# Side-chain swaps in a nanobody against a sigma factor domain protein

The target was the RNA polymerase sigma factor 70 region 4 type 2 domain-containing protein from Sphingomonadaceae.

Target sequence: MTGIDEDPDRIRAAVAALPEPMRSVFRLHSADGLDYPTIGNRLGISVCEVERQLAAAIVEIGRTLSNAPDG

Starting nanobody, numbered sequentially along the chain: EVQVVESGGGLVQPGGSLRLSCAASGFPPHTHILAMGWYRQAPGNQHERVAIIYVGGDTKYPDSVKGRFTISRDNAKNTGYLQMNSLKSEDTAVYYCATLRIGPGYTVSSYWGQGTQVTVSS

Here is the predicted structure of the unmutated complex.
Amino acid sequence: MTGIDEDPDRIRAAVAALPEPMRSVFRLHSADGLDYPTIGNRLGISVCEVERQLAAAIVEIGRTLSNAPDG
Amino acid sequence: EVQVVESGGGLVQPGGSLRLSCAASGFPPHTHILAMGWYRQAPGNQHERVAIIYVGGDTKYPDSVKGRFTISRDNAKNTGYLQMNSLKSEDTAVYYCATLRIGPGYTVSSYWGQGTQVTVSS
């Protein structure tokens, strides 16, 4: 099944390319499984800001995948 | 449980239109959509992607459907749509909705529906 499946290494690279604080928020959420209040306490930001940064991170990952040379 | 369900398929005459819907639900916690796409498969052929929309709004279409098909997504409802206009007999296929999602541990998963038949015939 072609088209929508992505190489895990490309996903890891897209996450690594995120600017801070998006990258830290995304890693704590997706890699460590922390909830929003815990992420906020760790990073010294509000829950609202955690949500905003997570949404932005996901959009940037999507843009990286959209722009990738896949044919 | 994850469910991806297509609807809106059917029999239509050449030149007609159909709107396919894709409803997705039951995803594990901490998962997020990266893209939603529509694929089709006619007998004897491999799957062909006919539309994809990325979470940021970017869309892509192959030349075979460009200008005739439009993908859209309702972020609030986890629902996607494929508007198909000016249908041709060559568009006859089973159409599948698929979503690409990222979850814990950077796990990327594709979730596919069972398909909805579209038949374009006189």

All structures and outcomes described here were computed, and none was measured in an experiment.

## 1. Y54S

The binder's Y54, in CDR2, lay against the helical target residues L65 and S66. The Y54S mutant was built from the starting design and was predicted to be the weaker binder, so the start remained the running best.

Serine only grazed target G62, R63 and S66. The binder shifted, and its D58 and K60 lost their hydrogen bonds to target S66. The aromatic ring probably helped seat the whole loop against this helix.

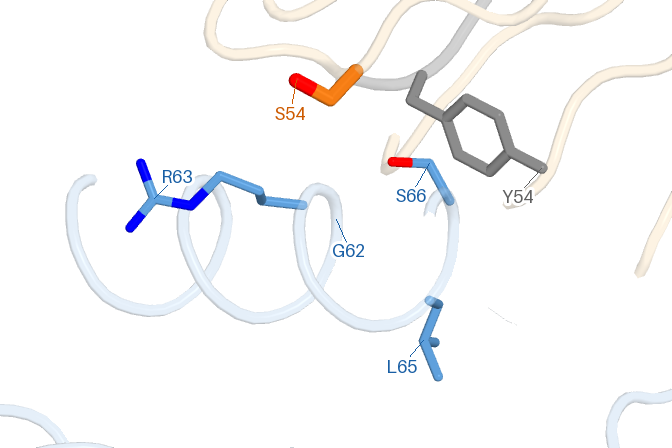
Y54S beside target G62, R63, L65 and S66, with the old side chain gray, the new one orange and the target residues blue. In every panel, a dashed line is a polar contact in that particular model; a bond that most other predictions lack is treated as absent in the text.

## 2. H30F

In CDR1, H30 rested on target H29. With H30F swapped in, the nanobody was expected to bind much like the running best, and histidine stayed.

Phenylalanine met the same target residue, which suggested that this contact did not depend on the polar atoms of the binder's histidine.

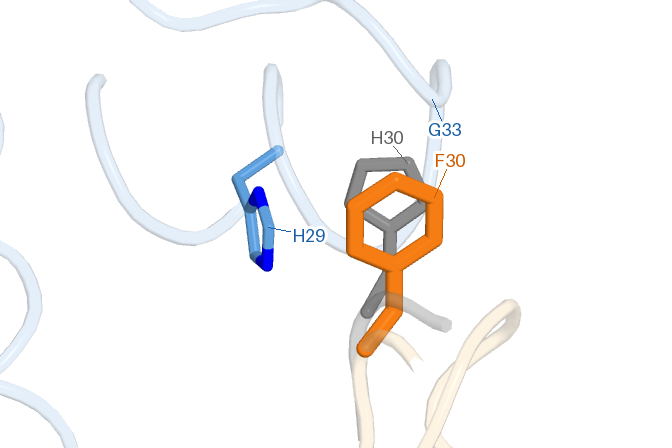
H30F with target H29 and G33.

## 3. V108T and S110V

Two CDR3 positions changed together: V108, which touched target I11, and S110, which had no lasting contact. The pair V108T and S110V was a predicted gain for binding, and this mutant became the running best.

T108 kept the contact with I11, while V110 reached I4 and D5 in the target's N-terminal loop. The added packing was a plausible source of the gain, although this mutant alone could not separate the swaps.

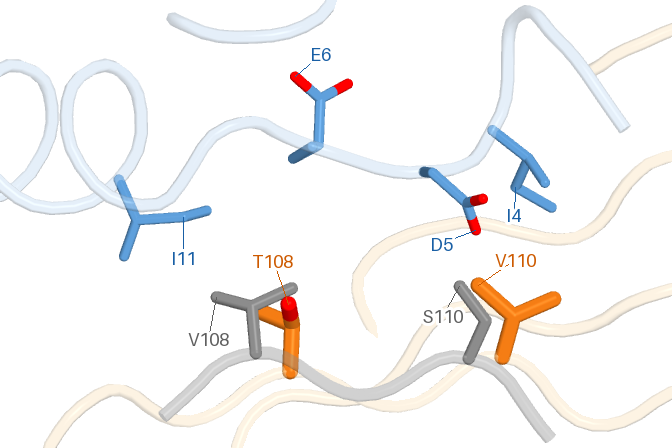
V108T and S110V with target I4, D5, E6 and I11.

## 4. G56I and I102L

G56 in CDR2 lay just within reach of target V59, and I102 in CDR3 leaned on target F26. The mutant carrying G56I and I102L was modelled as a far weaker binder than the running best and was dropped.

It could not be placed reliably on the target, so no contacts explained the loss. Added bulk at 56 or altered branching at 102 could have been responsible.

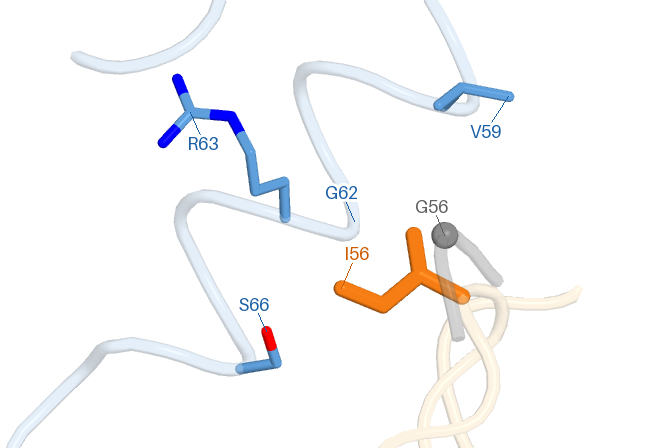
G56I with target V59, G62, R63 and S66.

## 5. L34P and Y106K

The binder's L34, in CDR1, touched target I61 and L65, while Y106 in CDR3 nestled among target V15, F26, S30 and A31. With L34P and Y106K swapped in, predicted binding ended up much weaker, and neither was kept.

No dependable bound arrangement emerged. Proline removes a backbone hydrogen-bond donor, and lysine would bring charge to a largely nonpolar patch, so either swap might have done the harm.

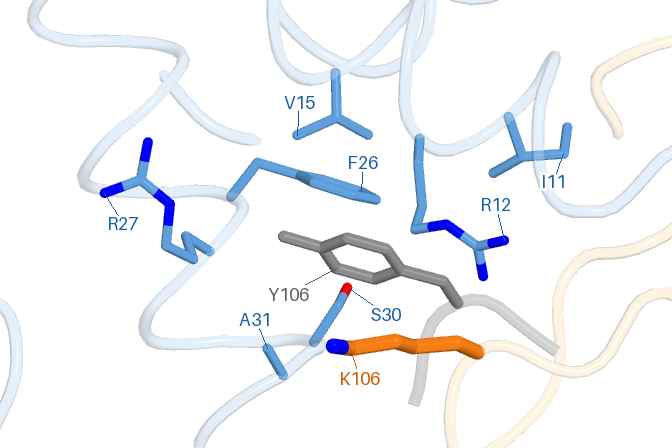
Y106K laid onto the earlier design's pose, with target residues including V15, F26, S30 and A31.

## 6. H30Y

In the running best, H30 of CDR1 only brushed target H29. H30Y was computed to be about neutral for binding and was not adopted.

Tyrosine made fuller contact with H29, but closer packing at this spot apparently counted for little.

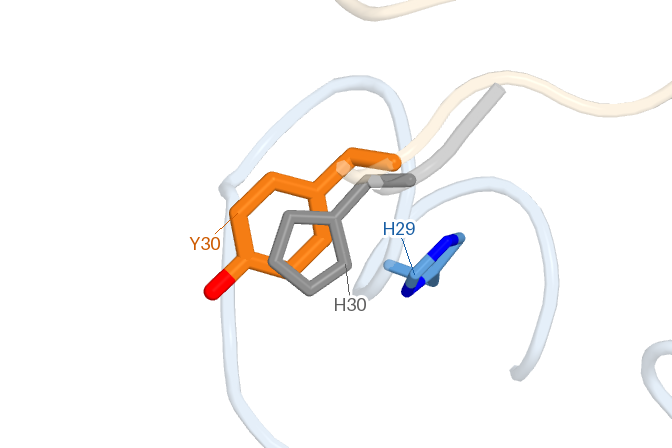
H30Y with target H29.

## 7. P104L

P104 in CDR3 made glancing contact with the helical target residue S30. Built from the running best, the P104L mutant was predicted to be the stronger binder and took its place.

Leucine settled against S30. The binder's H30 also reached target G33 and its H32 reached target L54, although K60 stopped packing against target S66. The longer side chain may have covered more surface, and removing the proline ring may have let the loop adjust.

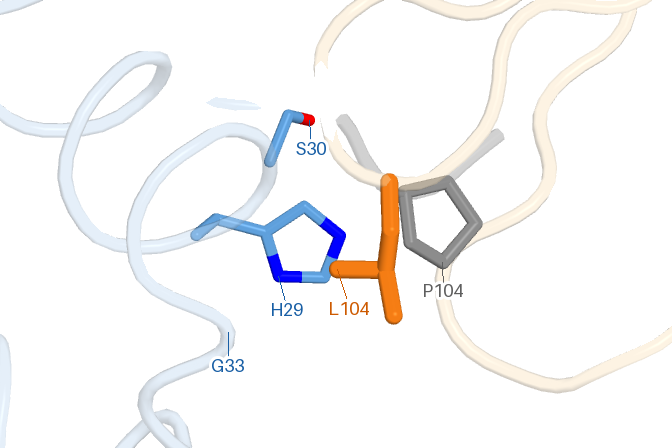
P104L with target H29, S30 and G33.

## 8. G103F

The neighbouring CDR3 residue, G103, scarcely met target S30. Swapping in G103F left a weaker binder in the prediction, so glycine stayed.

The ring found no steady partner, and packing was lost between binder H30 and target G33, binder H32 and target H29, and binder W112 and target M1. Glycine may have allowed a loop shape that a bulky residue could not easily adopt.

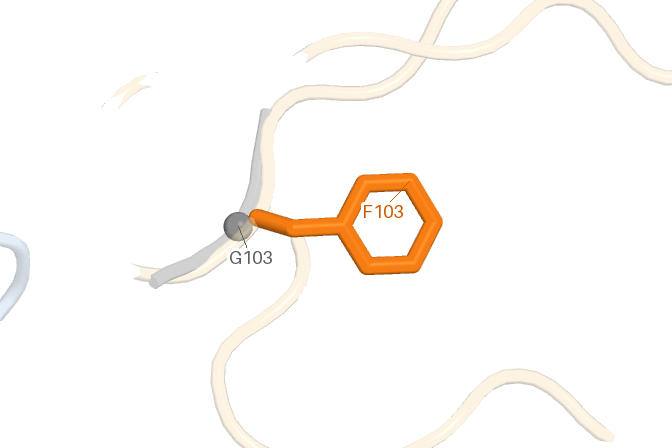
G103F, with no target residue near enough to be drawn.

## 9. T108V

T108 in CDR3 sat against target I11, and T108V restored the starting residue. The swap was predicted to be binding-neutral, and the running best retained threonine.

Valine touched I11 too. Binder I102 gained a contact with that residue, while H32 lost one with target L54. Since these similarly shaped side chains seemed interchangeable at 108, the gain in mutant 3 probably came from S110V.

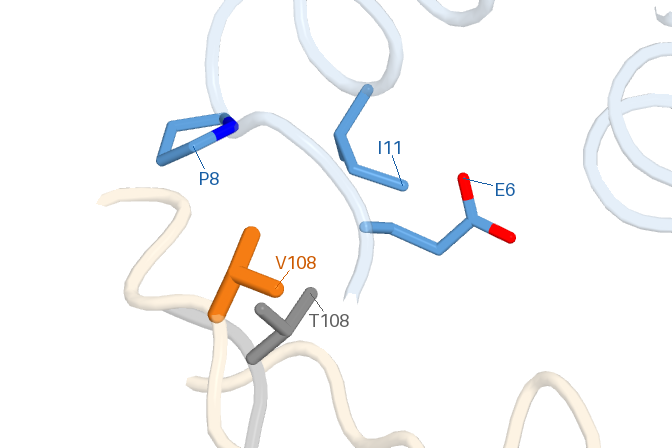
T108V with target E6, P8 and I11.

## 10. H30N

The binder's H30 now touched both H29 and G33 of the target. The H30N mutant was modelled as neither stronger nor weaker than the running best, which stayed unchanged.

Asparagine packed against H29 alone. With phenylalanine, tyrosine and a small amide all tolerated, position 30 appeared to demand little in size or polarity.

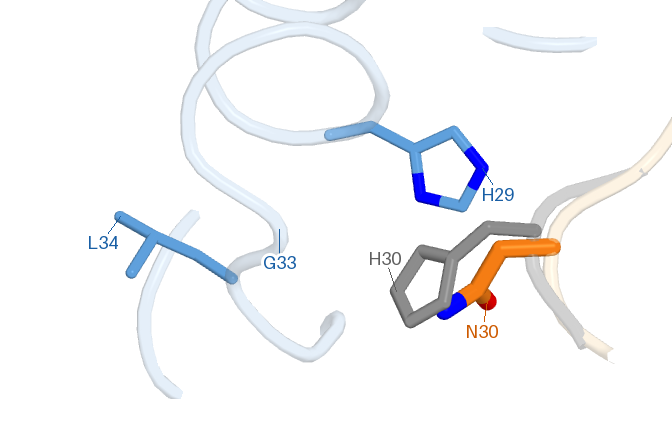
H30N with target H29, G33 and L34.

## 11. K60Y and Y106K

K60 in CDR2 formed hydrogen bonds to the backbone of target S66 and A68 and a salt bridge with target D70. Y106 in CDR3 covered target V15, F26, S30 and A31. With K60Y and Y106K swapped in, the nanobody was expected to bind far more weakly, and both were discarded.

The model gave no trustworthy placement. One swap removed a charge partner for D70, and the other took an aromatic ring from a nonpolar patch. Y106K had now appeared in two large losses, but never alone, so its share remained uncertain.

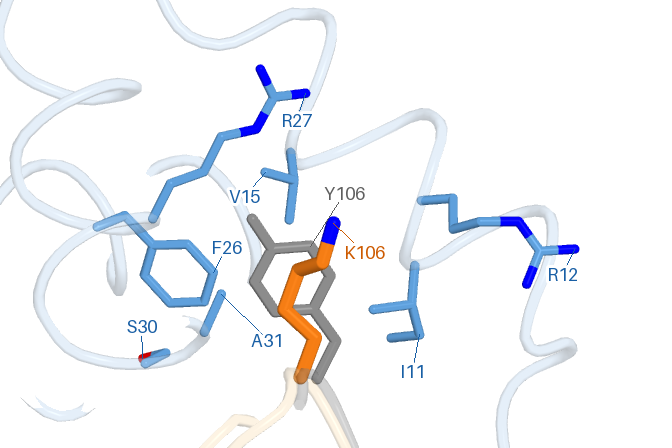
Y106K with target I11, R12, V15, F26, R27, S30 and A31.

## 12. Y54N

Y54 of CDR2 still lay across target L65 and S66. Y54N was a predicted loss for binding, and tyrosine was retained.

Asparagine touched target G62 and R63 and hydrogen-bonded to S66. Binder D58 traded its contacts with S66 for a salt bridge with R63, and binder L34 moved from L65 to G62. The new polar bonds apparently could not replace the arrangement that the ring had supported.

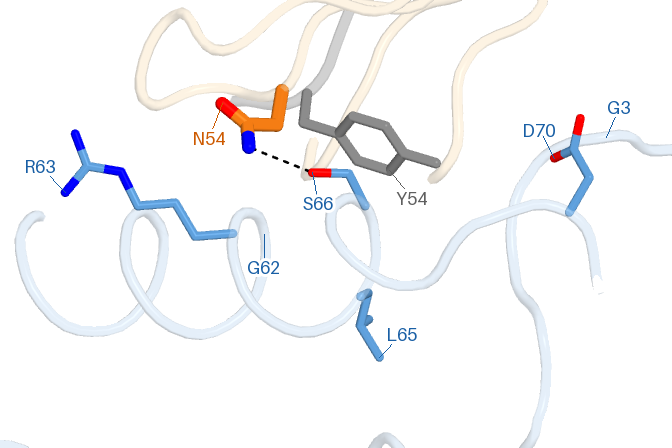
Y54N with target residues including G62, R63, L65 and S66.

## 13. L34V

The binder's L34 spanned target I61 and L65, one helical turn apart. The L34V mutant, made from the running best, was computed to be the weaker binder and was set aside.

Valine kept L65 but lost I61, probably because it was too short to bridge both. New contacts from binder Y54 to target G62 and from binder I102 to target I11 did not make up the difference.

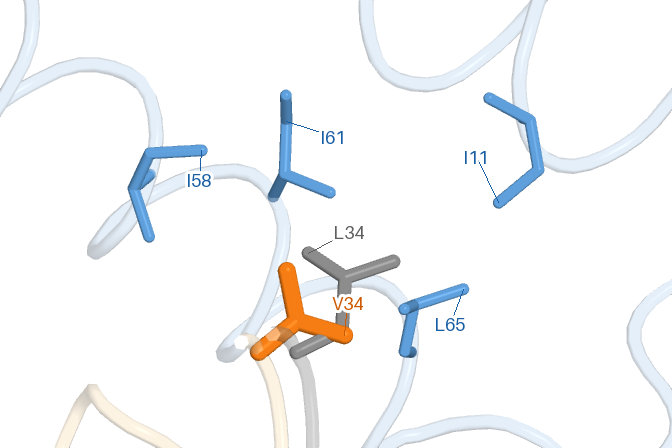
L34V with target I11, I58, I61 and L65.

## 14. Y54R and A98D

Y54 in CDR2 rested on target L65 and S66, while framework A98 lightly touched target I4. Once Y54R and A98D were swapped in, modelled binding ended up weaker, and the running best stood.

Arginine kept contact with S66 and formed a salt bridge with target E6, and aspartate pressed against I4. The binder gained packing near the target's N terminus, but its L34 lost target I61 and L65, and its R49 lost a salt bridge with target D70. Either the missing ring or a charge beside nonpolar I4 could have been the cause.

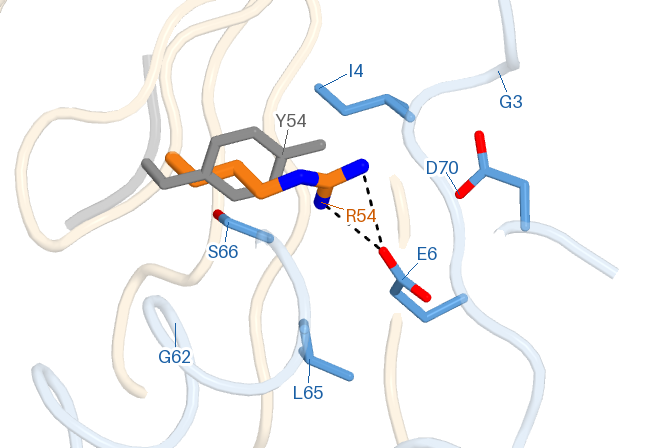
Y54R with target residues including I4, E6, L65 and S66.

## 15. L34P

Binder L34, the CDR1 partner of target I61 and L65, was changed to proline with no accompanying swap. L34P was a large predicted loss for binding and was not carried forward.

Of those two residues, proline reached only L65. Some contacts appeared elsewhere, but binder K60 lost its bonds to target A68 and D70, and L104 left target S30. Proline fared worse than valine, perhaps because it disturbed the backbone as well as shortening the side chain. This swap alone could have accounted for the outcome of mutant 5.

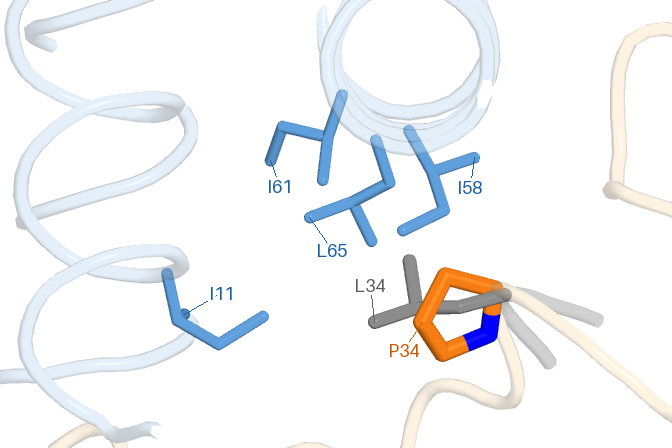
L34P with target I11, I58, I61 and L65.

## 16. R101T

R101 in CDR3 had no persistent contact with the target. The R101T mutant was predicted to be the stronger binder and became the running best.

Threonine had no steady partner either, and binder H32 lost its packing against target H29, so the contacts did not explain the gain. A compact, β-branched residue may have steadied CDR3 between L100 and I102, which both touched the target.

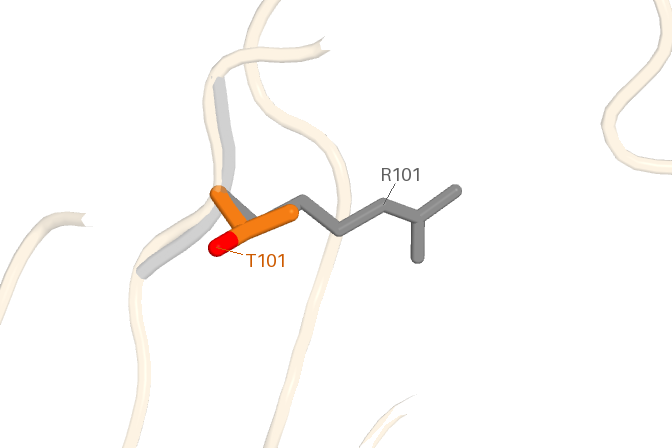
R101T, with no target residue close enough to be shown.

## 17. H32Y

H32 in CDR1 hydrogen-bonded to target H29 and lay against target L54 and I58. With H32Y swapped in, the nanobody was expected to bind more weakly, so histidine remained.

Tyrosine kept the hydrogen bond and packed against H29 and I58, but no longer against L54. Framework R49 also lost its hydrogen bond to the backbone of target G3. The larger ring probably fitted this site less well.

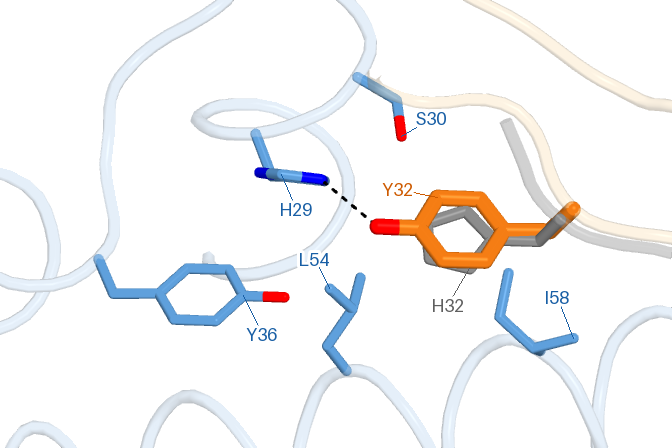
H32Y with target H29, S30, Y36, L54 and I58.

## 18. G56L

G56 in CDR2 made only faint contact with target V59. G56L was a large computed loss for binding and was rejected.

Leucine touched target V59 and R63, so the contacts alone did not account for the result. The CDR2 turn may have needed glycine's backbone freedom, which would also fit the outcome of mutant 4, where isoleucine occupied this position.

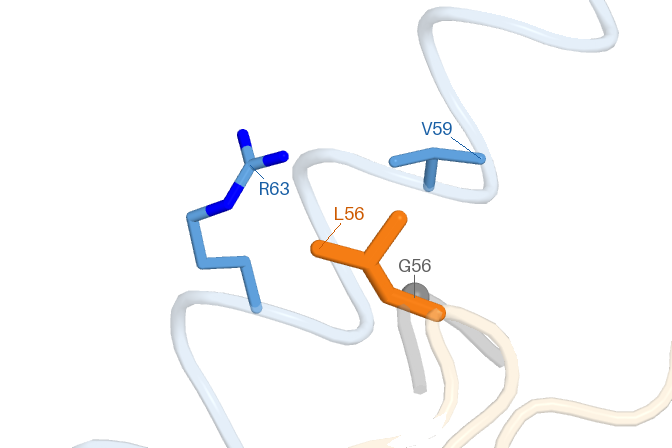
G56L with target V59 and R63.

## The best design and what the predictions favored

The overall best was mutant 16, which carried R101T, P104L, V108T and S110V. It was predicted to bind far better than the starting design, and its interface was modelled with confidence.

Final sequence: EVQVVESGGGLVQPGGSLRLSCAASGFPPHTHILAMGWYRQAPGNQHERVAIIYVGGDTKYPDSVKGRFTISRDNAKNTGYLQMNSLKSEDTAVYYCATLTIGLGYTTSVYWGQGTQVTVSS

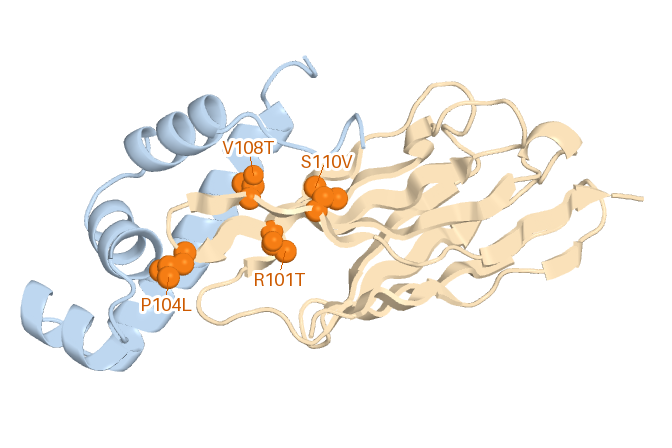
The whole final complex, with the target pale blue, the binder pale orange and the side chains that differ from the start as orange spheres.

Along the target helix bearing I58, I61, L65 and S66, the predictions favored close-fitting binder side chains: histidine at 32, a leucine at 34 long enough to span a helical turn, and tyrosine at 54. The binder's D58, K60 and R49 bordered this packing with hydrogen bonds and salt bridges to the target, though none was tested alone.

In CDR3, they favored aliphatic side chains where contact had been sparse, with leucine at 104 against target S30 and, by inference, valine at 110 against target I4 and D5. Threonine was preferred to arginine at 101. Binder I102 and Y106 covered the patch around target F26 and seemed prudent to keep, although they were changed only in pairs. Position 108 accepted valine or threonine, and position 30 tolerated every swap tried.

The predictions argued against bulky replacements for binder G56 and G103, valine and especially proline at 34, small polar residues at 54, and tyrosine at 32.